A hydrophobic patch edged with charged side chains and loop backbone poses a double problem: a binder has to cover the nonpolar surface without leaving nearby polar groups buried and unpaired. The target here, a PucR C-terminal helix-turn-helix domain-containing protein from Mycobacteriales, offers such a site.

Target sequence: MLDTLGPLASDTANDARLRETLRVFLQAGSSYTAAAEKLLLHPNSVRYRVNRAIERRARPIGEDRLEVELALLACKHFQQAVLQAG

Starting 92-residue minibinder: SSSEEDEGLSPEEKRERRRRMKKLYKAILKDLKETYAQDKAKLKRLKRQLKSGGLSGSEARKIKAMIKNVKKAMKNTKALIKRLKEKIAAND

Here is the predicted structure of the unmutated complex.
């Protein structure tokens, strides 16, 4: 599951922001305008961050979209669980 | 080769990891179900706005586009819920 994200799964503030942007974008059915509304960003900013996330992952999102989305959700919850326990 | 030293975990540690993954999947499933319910409520509100009348052609087109986007998000969320239920079952 987390292997799905490659470097994008890294525990850094920047990769966390990229993961959240990509997650919201995919959940909205790959809509920049819908994701921008939820993130309170301009659609161009969402597009930029989504492209950066895909580059960081080092491969395109295709037929594995649902697996990518689940991995992003897992990263979010896994990070929260570790931080809350610590 | 794929051996236990690759993970460095005992059988008990592997069992605990599976238990934590199952808890994580169930937490995600709960969040996805809530997202679906919220989108369903939003879809109802948008349909009421469209039905109430008094909208210009431009305003009606914007509401219809929002409805299309919400339906697309709901379809994606439903697919995620199905996939996640399969992973929970396979993890047992």
């Amino acid at each position: 599951m987390l292997d799905t994200l490659g470097p994008l799964a890294s525990d850094t503030a920047n990769d966390a922001r990229l993961r959240e942007t990509l997650r919201v974008f995919l959940q909205a059915g790959s809509s920049y305008t819908a994701a921008a509304e939820k993130l309170l960003l301009h659609p161009n900013s969402v597009r930029y961050r989504v492209n950066r996330a895909i580059e960081r992952r080092a491969r395109p999102i295709g037929e594995d979209r649902l697996e990518v989305e689940l991995a992003l959700l897992a990263c979010k919850h896994f990070q929260q669980a570790v931080l809350q326990a610590g | 080769s794929s051996s236990e030293e690759d993970e460095g975990l005992s059988p008990e540690e592997k069992r605990e990891r599976r238990r934590r993954m199952k808890k994580l999947y169930k937490a995600i499933l709960k969040d996805l179900k809530e997202t679906y319910a919220q989108d369903k409520a939003k879809l109802k509100r948008l349909k009421r706005q469209l039905k109430s009348g008094g909208l210009s052609g431009s305003e009606a087109r914007k509401i219809k586009a929002m409805i299309k986007n919400v339906k697309k998000a709901m379809k994606n969320t439903k697919a995620l819920i199905k996939r996640l239920k399969e992973k929970i079952a396979a993890n047992d």

All structures and binding effects described here come from computation, not experiment.

At the start, binder helix 1 places L24, I28 and L32 against the target's stretch from L73 to F78. Binder helix 2 runs from the target's A28 and G29 to its L66, E67 and L70. Each design mutates the parent, meaning the best binder so far.

## Design 1

With L24N, Y25F and A79I, the binder is predicted to bind less tightly than the parent. In helix 1, L24 packs against the target's A74, H77 and F78, whereas the polar asparagine reaches only F78, and F25 loses the tyrosine's contact with target M1. Binder I79 still meets target L66, but binder R83 loses its salt bridge to E67. Reduced nonpolar coverage is a plausible cause.

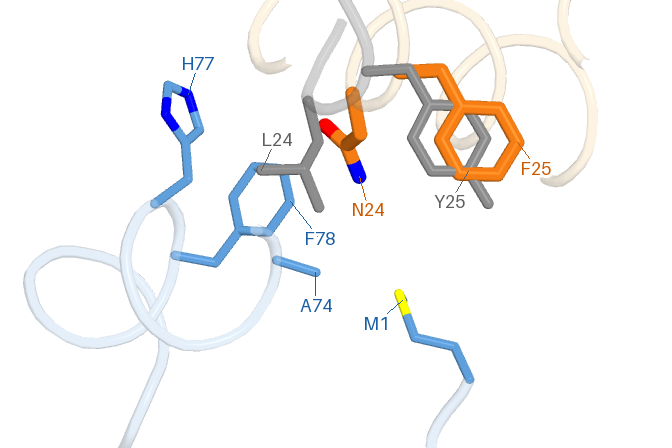
L24N and Y25F near target M1, A74, H77 and F78, with old side chains in gray, new ones in orange and target residues in blue. Each close-up shows one of several predicted models, with close polar atoms joined by dashes; the discussion ignores those that don't recur across predictions.

## Design 2

Predicted binding strength for the L32N, L80Y, K87H variant is far lower than for the parent. No reliable complex emerges, so only the old contacts offer clues. Binder L32 covers target L73, L80 sits against target L66, E69 and L70, and K87 pairs with target E67. A polar amide, a bulky ring and a mostly neutral histidine could each disturb those arrangements.

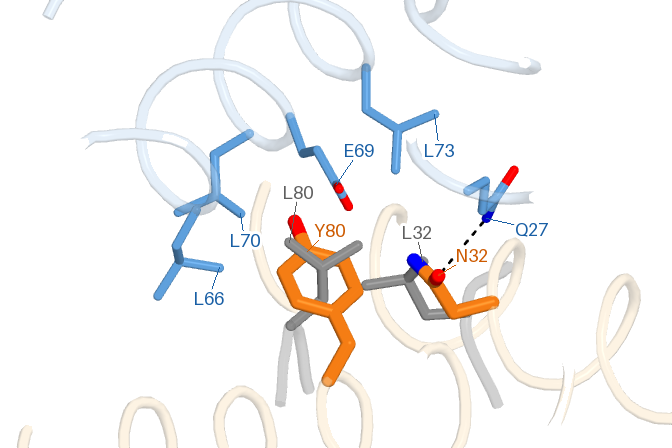
L80Y and L32N with target Q27, L66, E69, L70 and L73.

## Design 3

N69D and L80I together appear to have little effect on predicted binding. In helix 2, D69 turns a glancing contact into a hydrogen bond with target S31 and packing against A34. The beta-branched I80 keeps target E69 but loses L66 and L70. Gain and loss may cancel, and the parent stays.

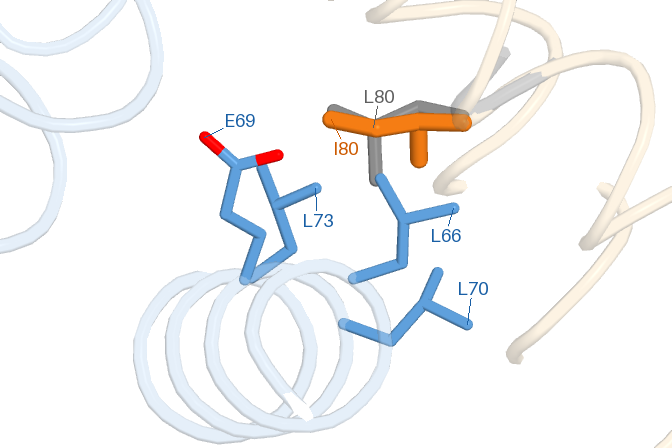
L80I with target L66, E69, L70 and L73.

## Design 4

With N69L, A73R, L80I and K87M in place, computed binding is much weaker than for the parent, and the binder finds no dependable placement. L80I is tolerated in design 3, which shifts suspicion toward the other mutations. Binder A73 lies against target A28, where a long, charged arginine may not fit.

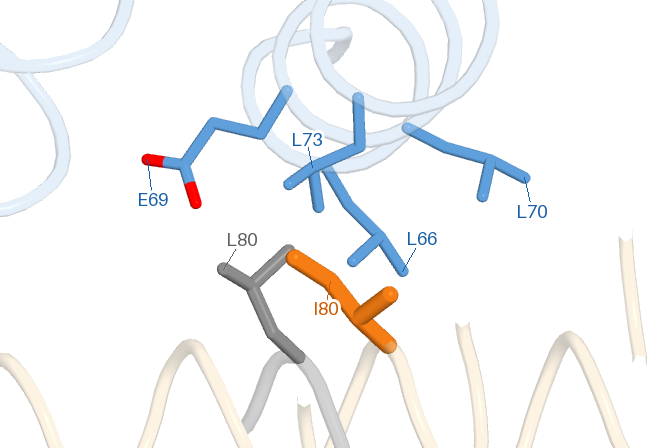
L80I beside target L66, E69, L70 and L73.

## Design 5

Of the parent and the A65R, V70A, K72R, K87M variant, neither is predicted to be the better binder. Binder positions 65 and 70 make no lasting target contact, and R72 rests on target G29 as the lysine does. M87 gives up the salt bridge to target E67, and binder L84 slips off L70. That bridge seems dispensable here, unless another mutation compensates.

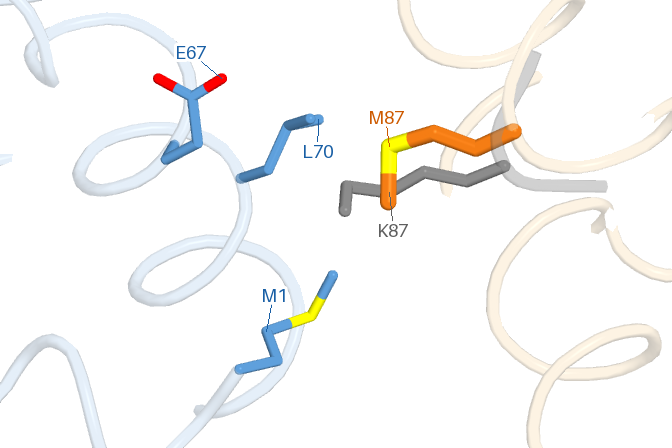
K87M with target M1, E67 and L70.

## Design 6

With T35K and K72R, the binder is predicted to bind more tightly. Binder K35 packs against target Q27, which threonine only grazes. R72 now hydrogen-bonds to the backbone of target G29 and S30 and also touches S31, although binder L32 loses target L73. Arginine's several hydrogen-bond donors suit exposed loop carbonyls, but it forms no such bonds in design 5, so context seems to matter. This design becomes the parent.

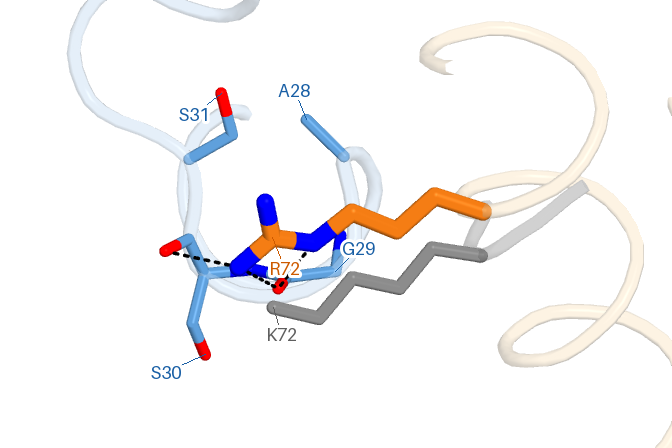
K72R with target A28, G29, S30 and S31.

## Design 7

Binding strength for the E13Q, D31E, A79L variant is computed to be higher than for the parent. Binder E31 keeps the aspartate's hydrogen bond to target H77 and, being longer, adds a salt bridge to K76. L79 presents more nonpolar surface than alanine to target L66, while position 13 stays off the interface. Either E31 or L79 could account for the gain, and all three mutations are carried forward.

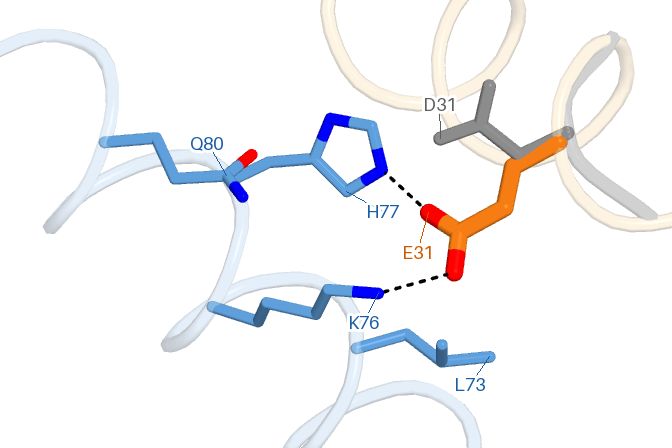
D31E with target L73, K76, H77 and Q80.

## Design 8

E12A, A27H, I63V and L84A together improve predicted binding. Where alanine hardly reaches, binder H27 packs against target H77 and hydrogen-bonds to it. Positions 12 and 63 make no steady target contact, and A84 largely releases target L70. Binder Y25, L32 and N76 gain packing on target L70, L73 and G29 respectively, while E31 loses its salt bridge. Both the histidine and a general resettling may contribute. This is the new parent.

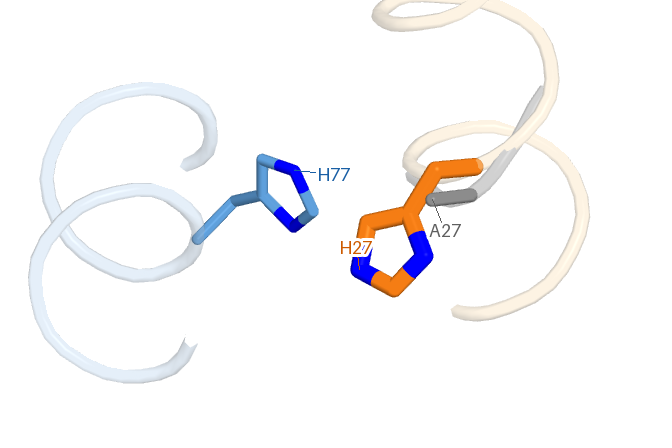
A27H with target H77.

## Design 9

With Y25A, H27Q and K35F in place, modelled binding is far weaker than for the parent, with no trustworthy pose. All three alter helix 1 contacts: Y25 with target L70, H27 with target H77, and K35 with target Q27. Removing two rings and placing a rigid, nonpolar one beside a glutamine may leave this helix poorly matched.

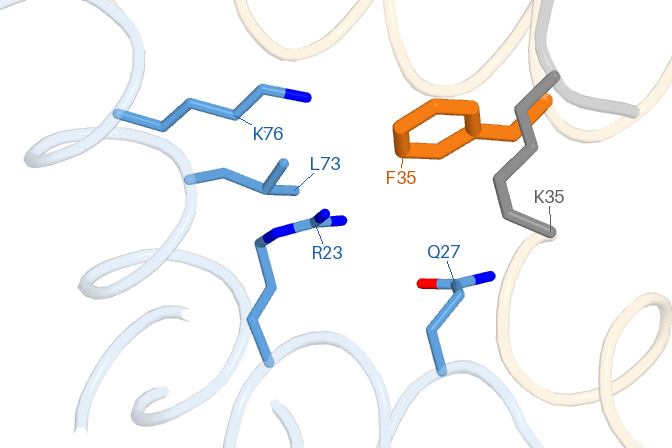
K35F with target R23, Q27, L73 and K76.

## Design 10

Between the parent and the Y25F, R61A variant, the prediction favors neither. Binder F25 retains target L70 and adds M1, while position 61 remains off the interface. Binder E31 regains its salt bridge to K76, and N76 loses packing on target G29. The tyrosine hydroxyl seems unnecessary, which makes Y25F a less likely culprit in design 1. The parent stays.

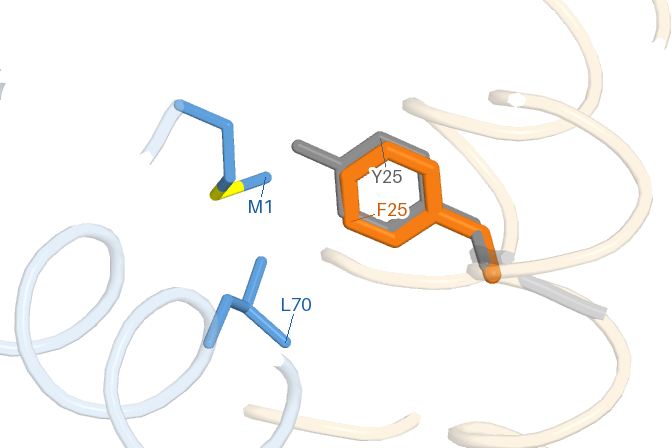
Y25F with target M1 and L70.

## Design 11

With H27N, I28G, K35Q and R83S, the binder is expected to bind far less tightly. Binder N27 loses target H77, G28 abandons target L73 and A74, and Q35 only brushes target Q27. In helix 2, S83 cannot replace arginine's packing on target L66 and L70 or its salt bridge to E67. Shorter side chains thin the interface on both helices, and glycine may also loosen helix 1.

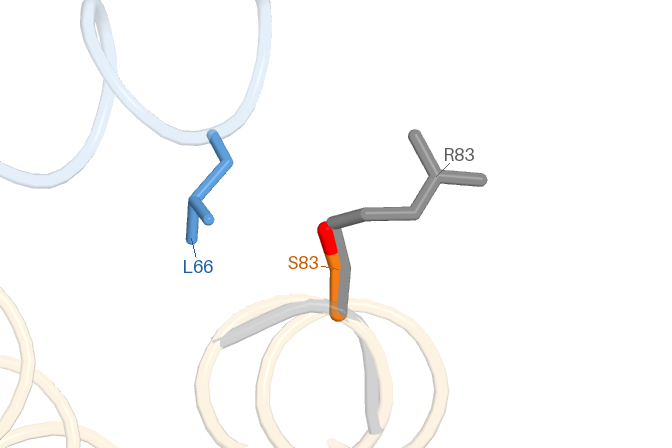
R83S near target L66, with the old binder laid onto the new pose.

## Design 12

Predicted binding strength for the L24M, R72Y, R83N variant is much lower than for the parent. Binder M24 loses target H77, Y72 touches G29 without hydrogen-bonding to the loop, and N83 keeps L70 but loses L66 and E67. Binder N76 also loses its bond to the backbone of target L26. Removing both arginines probably weakens helix 2 at either end of its contact surface.

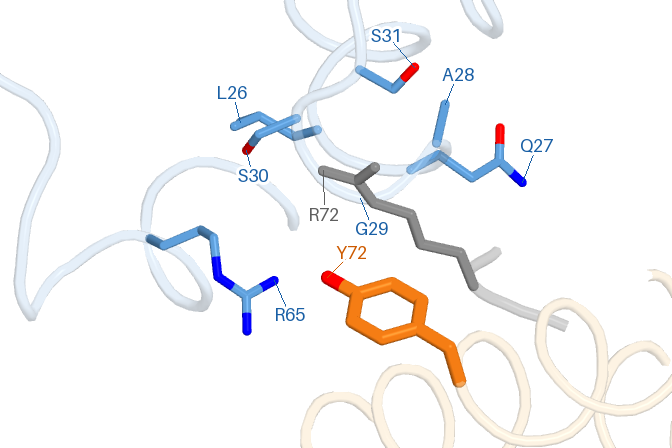
R72Y with target L26, Q27, A28, G29, S30, S31 and R65.

## Design 13

H27A, K35I, R72K and A84L together impair computed binding. Binder A27 scarcely reaches target H77, and K72 bonds to the backbone of G29 but not S30. I35 still packs against target Q27. L84 recovers target L70 as binder Y25 loses it, suggesting that the two compete. Renewed bonds from binder E31 to target K76 and H77 apparently do not make up the difference.

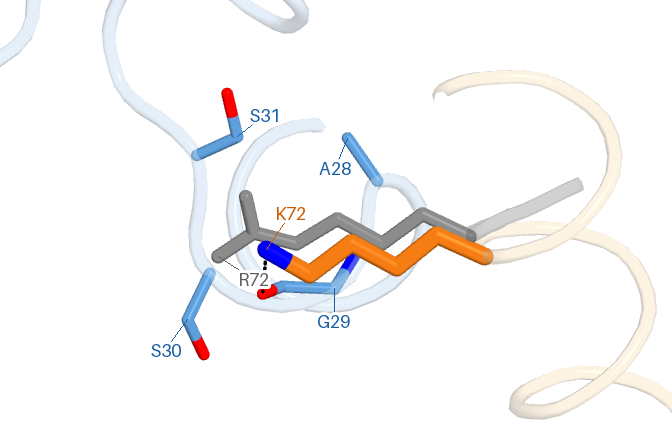
R72K with target A28, G29, S30 and S31.

## Design 14

With H27Y, N69W, R72S and A73Y in place, predicted binding is far weaker than for the parent. Binder Y27 touches target H77 without a hydrogen bond. W69 adds contact with target E37, and Y73 packs against target Q27 and A28, but S72 loses the loop hydrogen bonds and binder N76 loses target L26 and G29. Extra aromatic surface seems a poor substitute for these polar interactions.

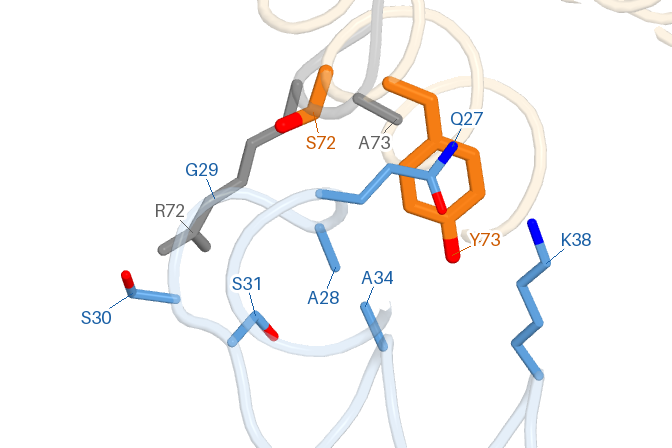
R72S and A73Y with target Q27, A28, G29, S30, S31, A34 and K38.

## Design 15

Of the parent and the A73I, L80R variant, the better predicted binder is the parent, by a wide margin. The variant has no well-defined pose. Arginine at binder position 80 would push a charge against target L66 and L70, while isoleucine at 73 may crowd target Q27 and A28. Either could be responsible.

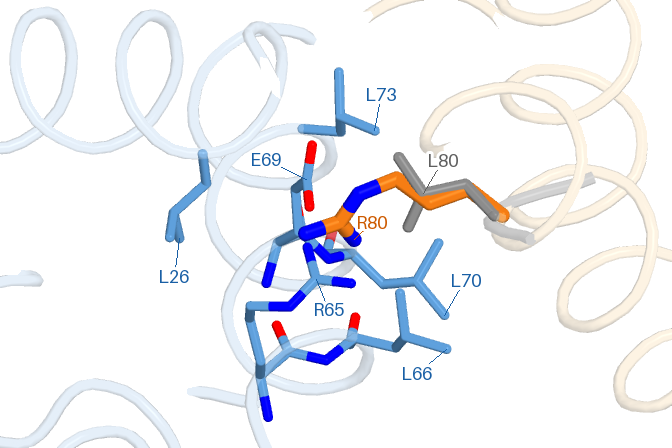
L80R with target L26, R65, L66, E69, L70 and L73, the variant laid onto the earlier design's pose.

## Design 16

With E31N, N69Q and N76Q, the binder is predicted to bind much less tightly, and its placement is uncertain. In the parent, E31 is marginal and N69 touches target A34, but N76 hydrogen-bonds to target R65, E69 and the L26 backbone. Glutamine keeps the amide yet adds a carbon, which could put it out of register with those partners.

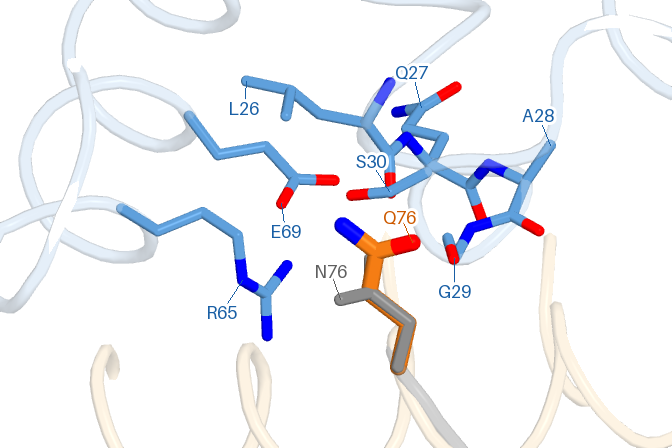
N76Q with target L26, Q27, A28, G29, S30, R65 and E69, the variant laid onto the earlier design's pose.

## Design 17

Computed binding strength for the L24F, A73M variant is far lower than for the parent, and no convincing complex forms. Binder L24 fits among target M1, A74, H77 and F78, while A73 sits at the edge of target Q27 and A28. Both replacements are nonpolar but larger, so crowding is a reasonable guess.

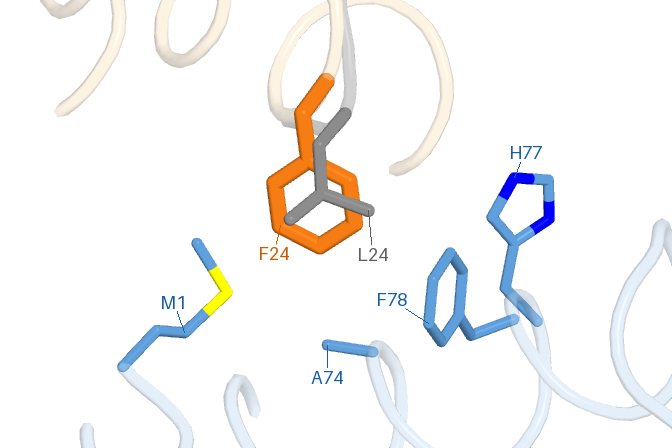
L24F with target M1, A74, H77 and F78.

## Design 18

L24M, L80M and K87N together greatly impair predicted binding. Binder M24 again misses target H77, M80 keeps the leucine's partners, and N87 loses the salt bridge to target E67. Binder R72 also loses its bond to S30. Methionine's flexibility may carry a cost, but since design 5 tolerates losing the same bridge, the contacts do not fully explain so large a drop.

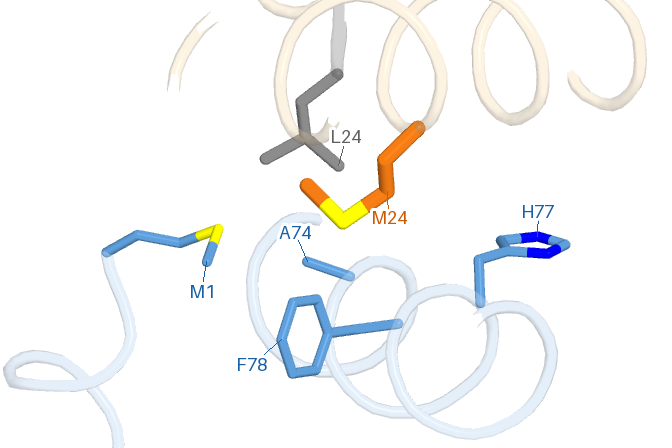
L24M with target M1, A74, H77 and F78.

## What the target wants

The best binder overall is design 8, which carries E12A, E13Q, A27H, D31E, T35K, I63V, K72R, A79L and L84A. It has a confidently modelled interface and is predicted to bind far better than the start.

Final sequence: SSSEEDEGLSPAQKRERRRRMKKLYKHILKELKEKYAQDKAKLKRLKRQLKSGGLSGSEARKVKAMIKNVKRAMKNTKLLIKRAKEKIAAND

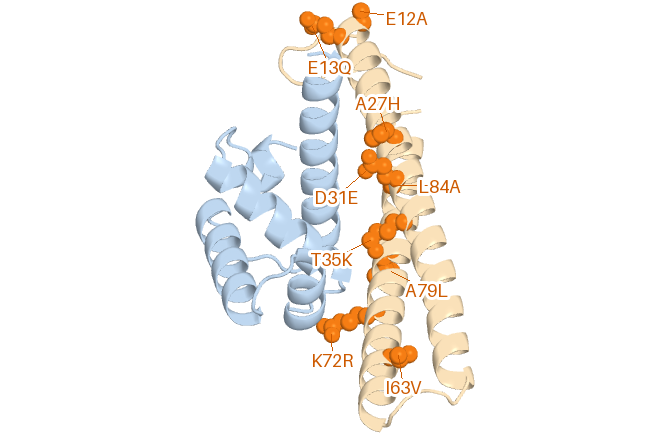
The final complex, with the target in pale blue, the binder in pale orange and side chains that differ from the start as orange spheres.

Mutations always come in groups, so preferences at single positions are inferences. The predictions favor aliphatic binder residues over the target's hydrophobic patch: L24 against A74 and F78, I28 and L32 against L73, and L79 and L80 against L66. Tyrosine or phenylalanine serves at binder position 25, beside target L70.

Around that core, they favor polar side chains with the appropriate reach. Binder H27 pairs with target H77, K35 lies along target Q27, and R72 bonds to the G29 and S30 backbone. Binder N76 links target L26, R65 and E69, and R83 meets target E67. The salt bridges from binder positions 31 and 87 seem less important.

The predictions argue against enlarging binder A73, replacing L24, putting an aromatic or charged residue at 80, lengthening N76, and shortening H27, I28, R72 or R83.